Interface substitutions in an antibody Fv against ABRACL

The target is the Costars family protein ABRACL: MNVQHEVSLLVGEIQRLGSKNADGQTCVKFGVLFNDDRCANIFEALVGTLRAAKRKKIIAFEGELLLQGVHDNVDITLLQE

The starting antibody Fv, numbered sequentially within each chain, is: VH: QVQLQESGPGLVKPSETLSLTCTVSGFSHTFHIIHWVRQAPGKGLEWLGVIDNEGITVYNTPFTSRLTISVDTSKNQFSLKLSSVTAADTAVYYCARASFREGLHWGQGTLVTVSS VL: EIVLTQSPDFQSVTPKEKVTITCRASQSVDVGLHWYQQKPDQSPKLLIKHVSTLLSGIPSRFSGSGSGTDFTLTINSLEAEDAATYYCQQTHSLPFTFGQGTKLEIK

Here is the predicted structure of the unmutated complex.
């Protein structure tokens, strides 16, 4: 599955699993995405898809490296809805 | 099927730089997170560091002054350089790829001996 | 840095008996604890991820339990092929760390 297609699917999964923050943006923890069974079946390399989406300014998150466990509490914020 | 292959010189003289390459193949995606781990003969496992496909690294603290991990994304090759080696750096060196579902996928390892 | 201390360092075991290996963390690793098996001249093989999840192809005689700081690997009916060194690993905090290893031999 190519990265462009996965980025489009990622937006839908963030919307499904996330909730609105104080600014009205949809936000989800990295660990919630990483541990979700549906995401596990959709994304071959979830972190790669997240990094691509960040470069396209579709999402935001602090830092760059995302490791399971270590970064479970990093907020992934959807910038366009 | 994921395949990781470590390669390097096998023998390195004290005070010189140890250089290894990990080549990753068997994927439809080119984004990888690669860990390096070593094991001295008869000893346990020691985590050295991690790099992602965009070159973001984290090193284990004792190695921050001597260790460089890098990536050439055009070749799916990850490199490790350890400077100023001593006999204590003699070990089997492994690269391992983080997998979303299967945990770490390990290469076969390559022995590097530091000896005069 | 989180130190993982395994017990015992070495155990000689009779086939078909139950084996228990423990791993204690110096601070909580939540569920970020994994178990590896390593046979001579081989790379480590992941047996159990996240405390208790068996990897595909791993015999059901292997099980894992625990949480926080105290974890256990159990082999319910030891087979000769299980002679190996076993390591716990934590991936909760950087740097990642391994236990010192537990070598199992067959009597």

All structures and effects described here are computational predictions for the binding interface, not measurements.

Round 1 introduces VH F31Y and VH F100Y. In the starting design, VH F31 rests on target V47 and G48, and VH F100 on target F34 and A40. Predicted affinity increases greatly, and the variant becomes the baseline. Both tyrosines keep those contacts, while VH Y31 adds target A45, and VH Y100 reaches target L46 and hydrogen-bonds to the target F34 backbone. VH I33 also gains target L65. The hydroxyls probably add polar interaction without sacrificing ring packing, though neither substitution can be credited alone.

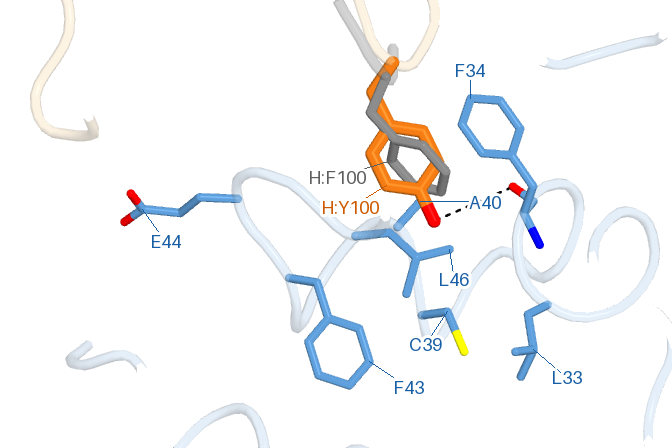
VH F100Y near target F34, A40 and L46, with the old side chain in gray, the new one in orange and target residues in blue. Only one of the repeated predictions is pictured each time, with dashes for its possible hydrogen bonds; the text follows the consensus of the predictions, so the two can differ.

Round 2 tests VH H29N and VH E54D. VH H29 lies against target E44, and VH E54 forms salt bridges with target R51 and R55. Predicted affinity is essentially unchanged, so the baseline stays. VH N29 only grazes target E44 and A45, whereas VH D54 keeps both salt bridges, suggesting that a shorter acid can still serve this pair of arginines.

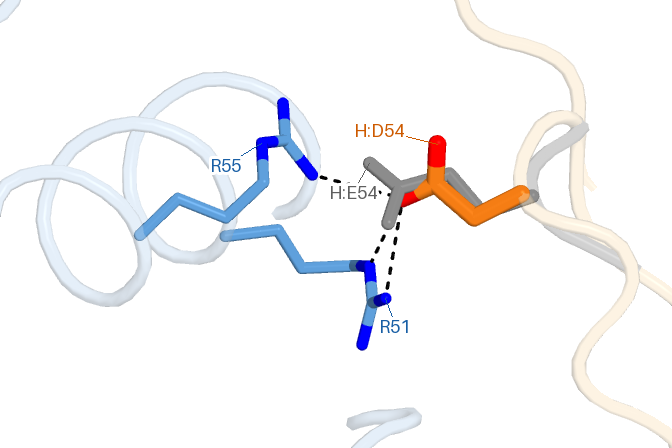
VH E54D beside target R51 and R55.

Round 3 combines VH E54L, at the acid paired with target R51 and R55, with VH I56R, at a residue touching target E64. The variant is expected to be a much weaker binder and is set aside. No reliable bound structure emerges. Leucine cannot form the salt bridges, and a new positive charge near the target arginines may compound that loss.

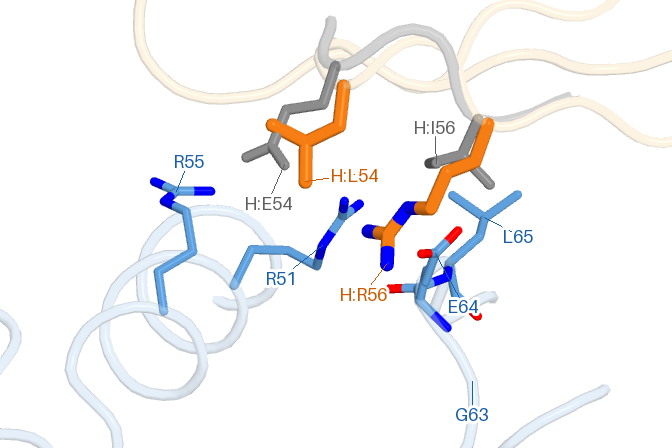
VH E54L and VH I56R overlaid on the baseline pose, with target R51, R55, E64 and L65.

Round 4 pairs the reversion VH Y31F with VL T91V. VH Y31 covers target A45, V47 and G48, while VL T91 lightly brushes target Q68, G69 and V70. The predicted effect is negative, and the baseline is retained. VL V91 remains peripheral, but VH F31 loses target A45 and VH I33 loses target L65. This thinner packing may explain the decline, although VH H29 and VH V50 gain contacts.

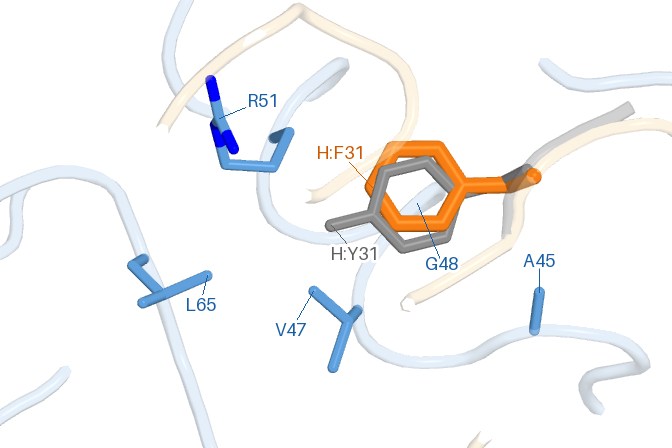
VH Y31F with target A45, V47 and G48.

In round 5, VH I33W accompanies VH I56R. VH I33 sits against target L65 and L67, and VH I56 against target E64. Predicted affinity decreases sharply, and neither substitution is kept. The complex cannot be modelled with confidence. Tryptophan may be too bulky for the space beside the target leucines, but VH I56R, shared with round 3, could also be responsible.

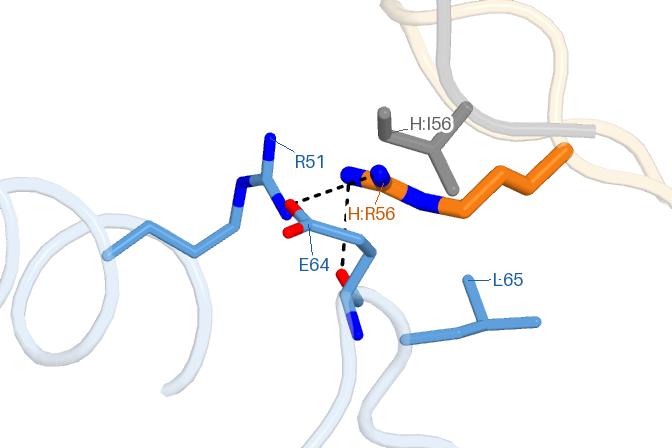
VH I56R near target R51, E64 and L65.

Round 6 makes VH S28R and VH V50F. Both original residues have only marginal contacts, VH S28 with target E44 and VH V50 with target L65 and L67. The variant is predicted to bind far worse and is dropped. Its placement on the target is uncertain, so crowding of the target leucines by the larger phenylalanine is only one possible explanation.

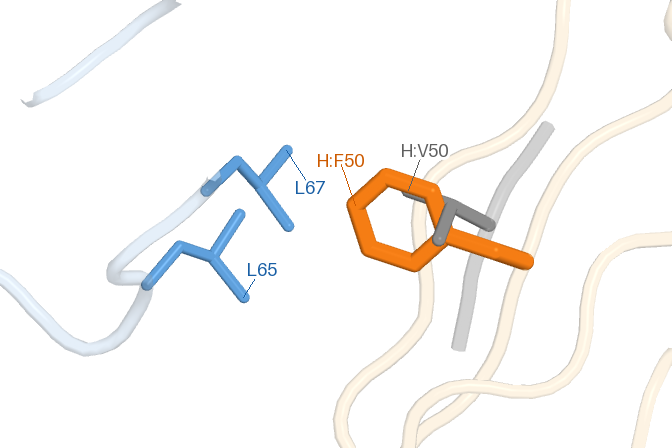
VH V50F beside target L65 and L67.

Round 7 examines VH H29S and VL L94F, where VH H29 contacts target E44 and VL L94 contacts target L67 and V70. The predicted effect is strongly negative, leaving the baseline in place. Both new residues keep those partners, VL F94 adds target H71, and VL T91 gains a backbone hydrogen bond with target V70. These contacts do not explain the decline, and they show that a more extensive interface need not be a more favorable one.

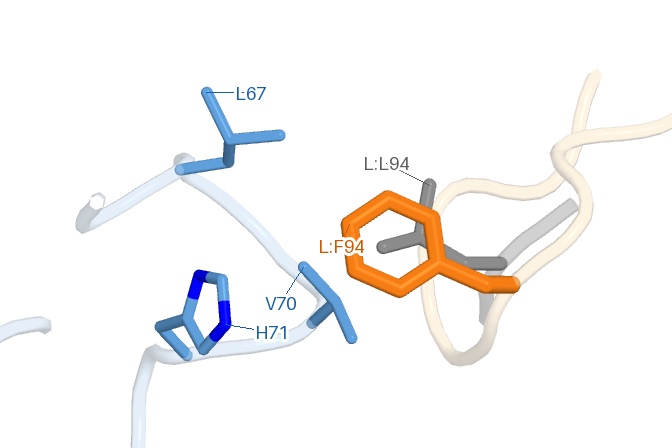
VL L94F with target L67, V70 and H71.

Round 8 introduces VH I56L and VL H92L. VH I56 touches target E64, while VL H92 skims target G69 and V70. Predicted affinity decreases substantially, and the pair is discarded. VH L56 now spans target R51, E64 and L65, and VL L92 stays at the margin. Altered branching at VH 56 or the loss of a polar side chain at VL 92 might be costly, but the contacts reveal no clear cause.

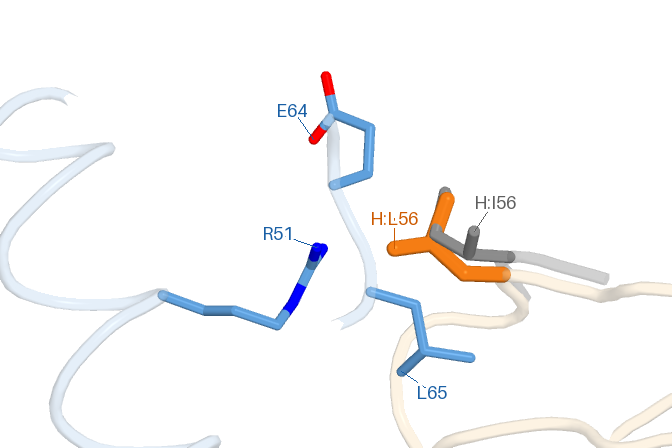
VH I56L among target R51, E64 and L65.

Round 9 tests VH Y100Q with VL G32N. VH Y100 contacts target F34, A40 and L46 and hydrogen-bonds to the F34 backbone, whereas VL G32 has no stable partner. The variant is expected to be a stronger binder and becomes the baseline, carrying VH Y31 forward as well. VH Q100 gives up target L46 but preserves the hydrogen bond, and VL N32 reaches target G69. Elsewhere, VH V50 gains target L67 as VL L94 loses it, VH I56 gains target L65, and VL T91 bonds backbone to backbone with target V70. A hydrogen-bond donor may therefore matter more than a ring at VH 100, although the gain could come from either substitution.

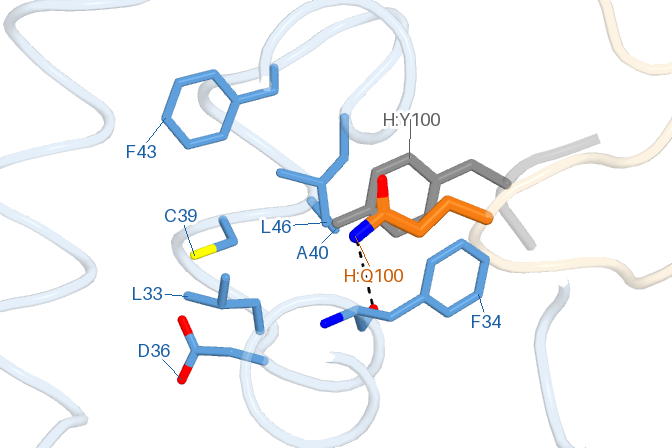
VH Y100Q near target F34, A40 and L46.

Round 10 combines VH S28G and VH Y31F. In the new baseline, VH S28 hydrogen-bonds to target E44, and VH Y31 lies over target A45, V47 and G48. The predicted effect is neutral, and the baseline stands. VH G28 makes no lasting contact, while VH F31 keeps the tyrosine's partners, including the target A45 contact lost in round 4. Both hydroxyls appear dispensable in this setting, perhaps because the ring packing survives.

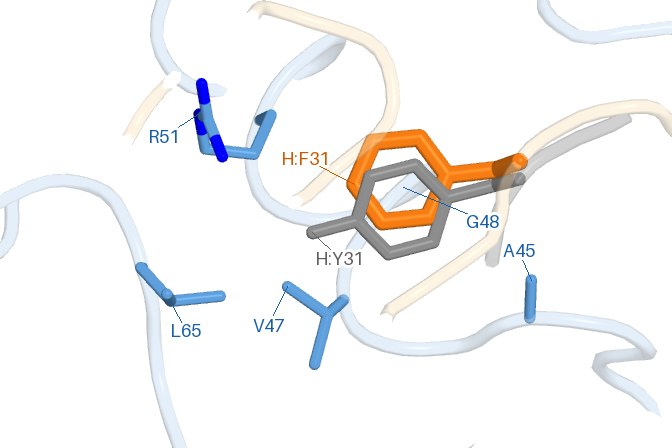
VH Y31F against target A45, V47 and G48.

Round 11 makes VH H35D and VH D52M. VH H35 has no consistent target contact, while VH D52 forms a salt bridge with target R51 and touches target L65. The variant is predicted to bind much worse and is not adopted. VH M52 retains target L65 but loses the salt bridge, and VH Y31 and VH I33 lose target A45 and L65, respectively. The missing charge pair is a likely cause, though VH D35, still out of contact, could disturb the surrounding antibody structure.

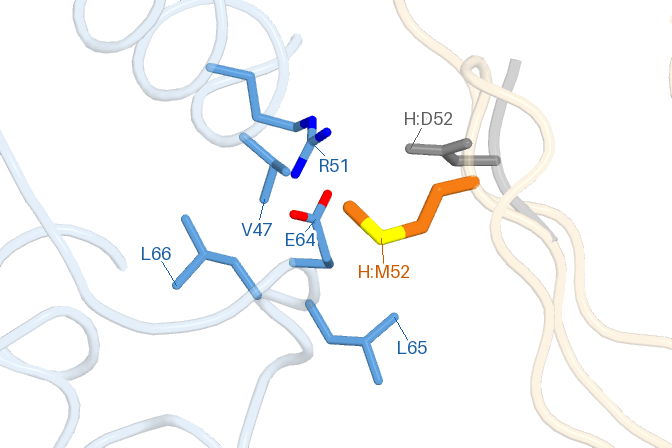
VH D52M with target V47, R51 and L65.

In round 12, VH S28R replaces the serine bonded to target E44, and VH D52P replaces the aspartate paired with target R51. A large decrease in predicted affinity follows, so the baseline is kept. VH R28 finds no stable partner, and VH P52 touches only target L65. VH Y31, VH I56 and VL L94 also lose contacts. As in round 11, the lost salt bridge is a plausible cause, and proline may additionally distort the loop.

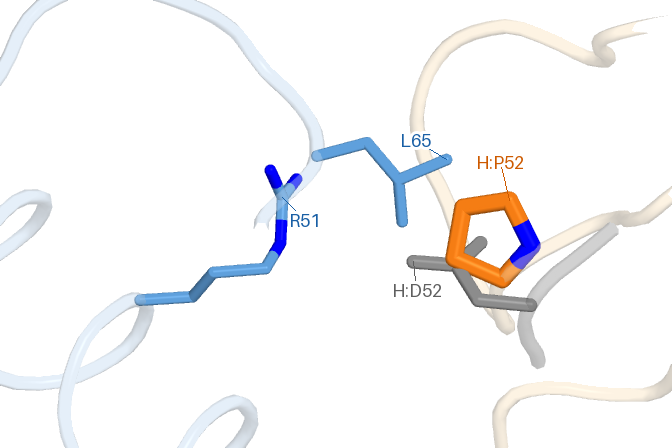
VH D52P beside target R51 and L65.

Round 13 tests VH S99A and VH Q100F. VH S99 only brushes target F34, while VH Q100 hydrogen-bonds to that residue's backbone and also contacts target A40. Predicted affinity decreases, and neither change is carried forward. VH A99 has no steady partner. VH F100 packs broadly over target F34, C39, A40 and L46 but cannot donate the side-chain hydrogen bond, and VH R101 loses its own bond to target N41. Together with rounds 1 and 9, this suggests that polar anchoring is worth more here than added hydrophobic surface.

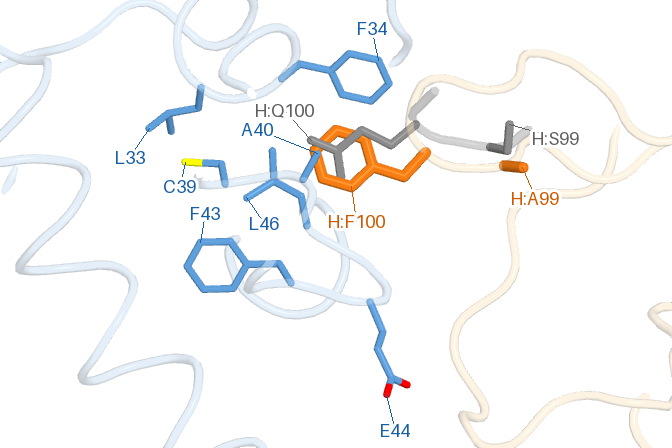
VH Q100F and VH S99A near target F34, C39, A40 and L46.

Round 14 pairs VH S28K with VL S93F. VH S28 hydrogen-bonds to target E44, and VL S93 lies just within reach of target V70. The variant is predicted to bind about as well as the baseline, which remains in place. VH K28 and VL F93 make only glancing contact with those same residues. Both positions probably lie at the rim, where a complementary charge or a larger surface need not engage the target.

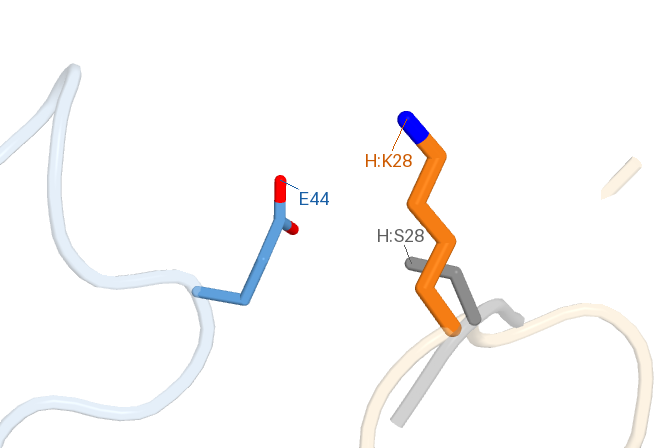
VH S28K beside target E44.

Round 15 introduces VH I56N and VL L94M. VH I56 rests on target E64 and L65, and VL L94 on target V70. There is no appreciable change in predicted affinity, and the baseline holds. VH N56 keeps target E64, while VL M94 loosely approaches target L67, V70 and H71. VH V50 picks up target L65, which may compensate for the contact lost at VH 56, and flexible methionine may fit more easily than the phenylalanine of round 7.

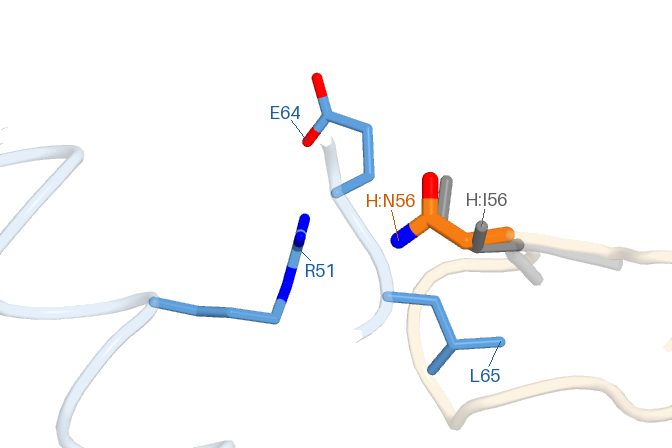
VH I56N with target R51, E64 and L65.

Round 16 combines VH Y31F with VL F96P. VH Y31 contacts target A45, V47 and G48, and VL F96 contacts target L67 and V70. The predicted effect is negligible, so the baseline is unchanged. VH F31 again preserves the ring packing. VL P96 has no persistent contact, and VL N32 loses target G69. The contacts leave unexplained why these losses cost so little.

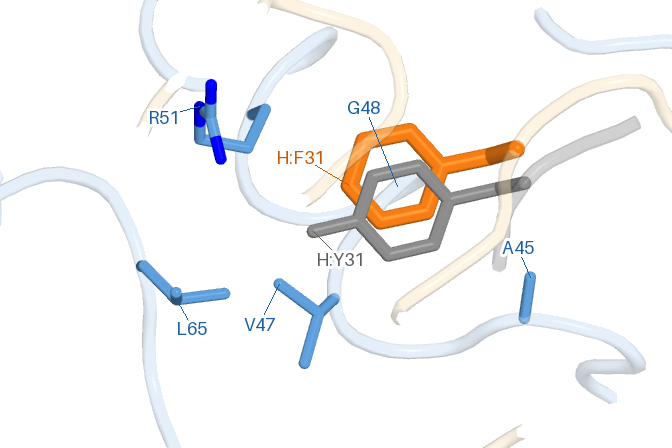
VH Y31F alongside target A45, V47 and G48.

Round 17 makes VH D52Y and VH E54Y. Both original acids form salt bridges with target R51, and VH E54 also pairs with target R55. The variant is expected to be a far weaker binder and is rejected. No dependable binding geometry is obtained. Two bulky, neutral rings probably deprive the target arginines of their countercharges and may also crowd the site.

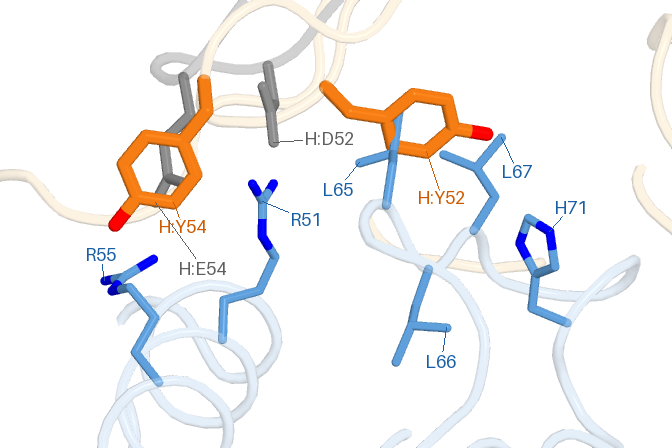
VH D52Y and VH E54Y overlaid on the baseline pose, with target R51, R55 and L65.

Round 18 tests VL N32H and VL H50S. VL N32 sits against target G69, while VL H50 grazes target N35 and Q68. Predicted affinity stays about level, and the baseline is retained. VL H32 keeps target G69 and adds a hydrogen bond to target D72, VL S50 remains marginal at target Q68, and VL L94 loses target V70. The gained bond and lost packing may offset each other.

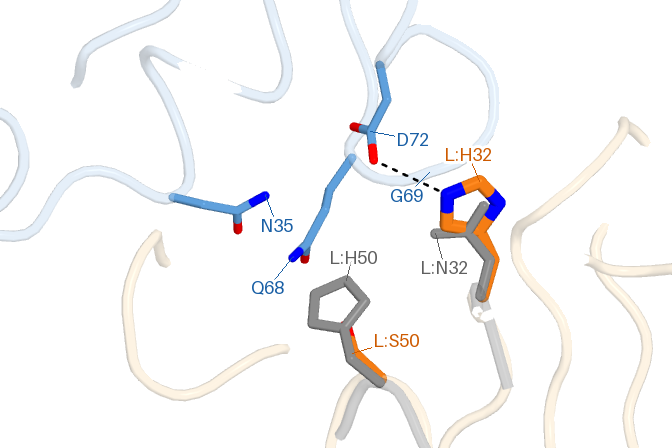
VL N32H and VL H50S near target N35, Q68, G69 and D72.

The best design overall is the round 9 variant, which differs from the start by VH F31Y, VH F100Q and VL G32N. Its interface is modelled with confidence, and it is predicted to bind far better than the starting Fv.

Its sequence is: VH: QVQLQESGPGLVKPSETLSLTCTVSGFSHTYHIIHWVRQAPGKGLEWLGVIDNEGITVYNTPFTSRLTISVDTSKNQFSLKLSSVTAADTAVYYCARASQREGLHWGQGTLVTVSS VL: EIVLTQSPDFQSVTPKEKVTITCRASQSVDVNLHWYQQKPDQSPKLLIKHVSTLLSGIPSRFSGSGSGTDFTLTINSLEAEDAATYYCQQTHSLPFTFGQGTKLEIK

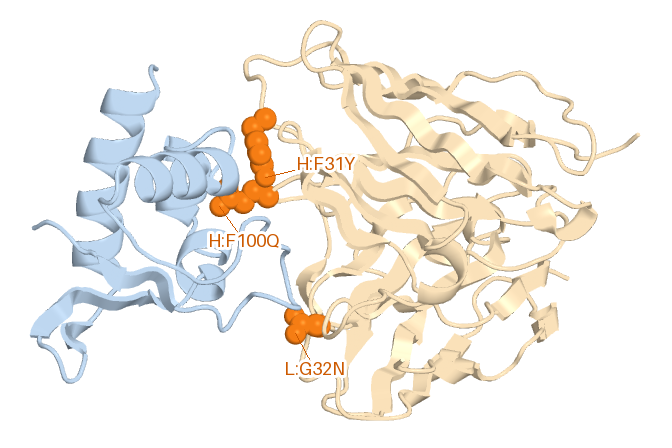
The whole final complex, with the target in pale blue, the binder in pale orange and side chains that differ from the start as orange spheres.

For this target, the predictions favor acids at VH 52 and VH 54 facing target R51 and R55, with aspartate at the first and either aspartate or glutamate at the second. They favor a side chain at VH 100, such as glutamine or tyrosine, that can hydrogen-bond to the target F34 backbone, alongside VH R101 bonding to target D37 and N41. An aromatic ring at VH 31 covers target A45, V47 and G48, with phenylalanine often matching tyrosine. Compact aliphatic residues at VH 33 and VH 50 suit the patch formed by target L65 and L67. Asparagine or histidine at VL 32 reaches target G69, next to the backbone bond between VL T91 and target V70.

Because every round changes two residues, these preferences remain inferences. VH 28, VL 93 and VL 96 accept some very different side chains with little predicted effect. The predictions weigh most clearly against removing the acids or giving up the hydrogen bond at VH 100. They also disfavor variants with arginine or leucine at VH 56, or with bulky aromatics at VH 33, VH 50 or VL 94, even where the new side chain touches more of the target.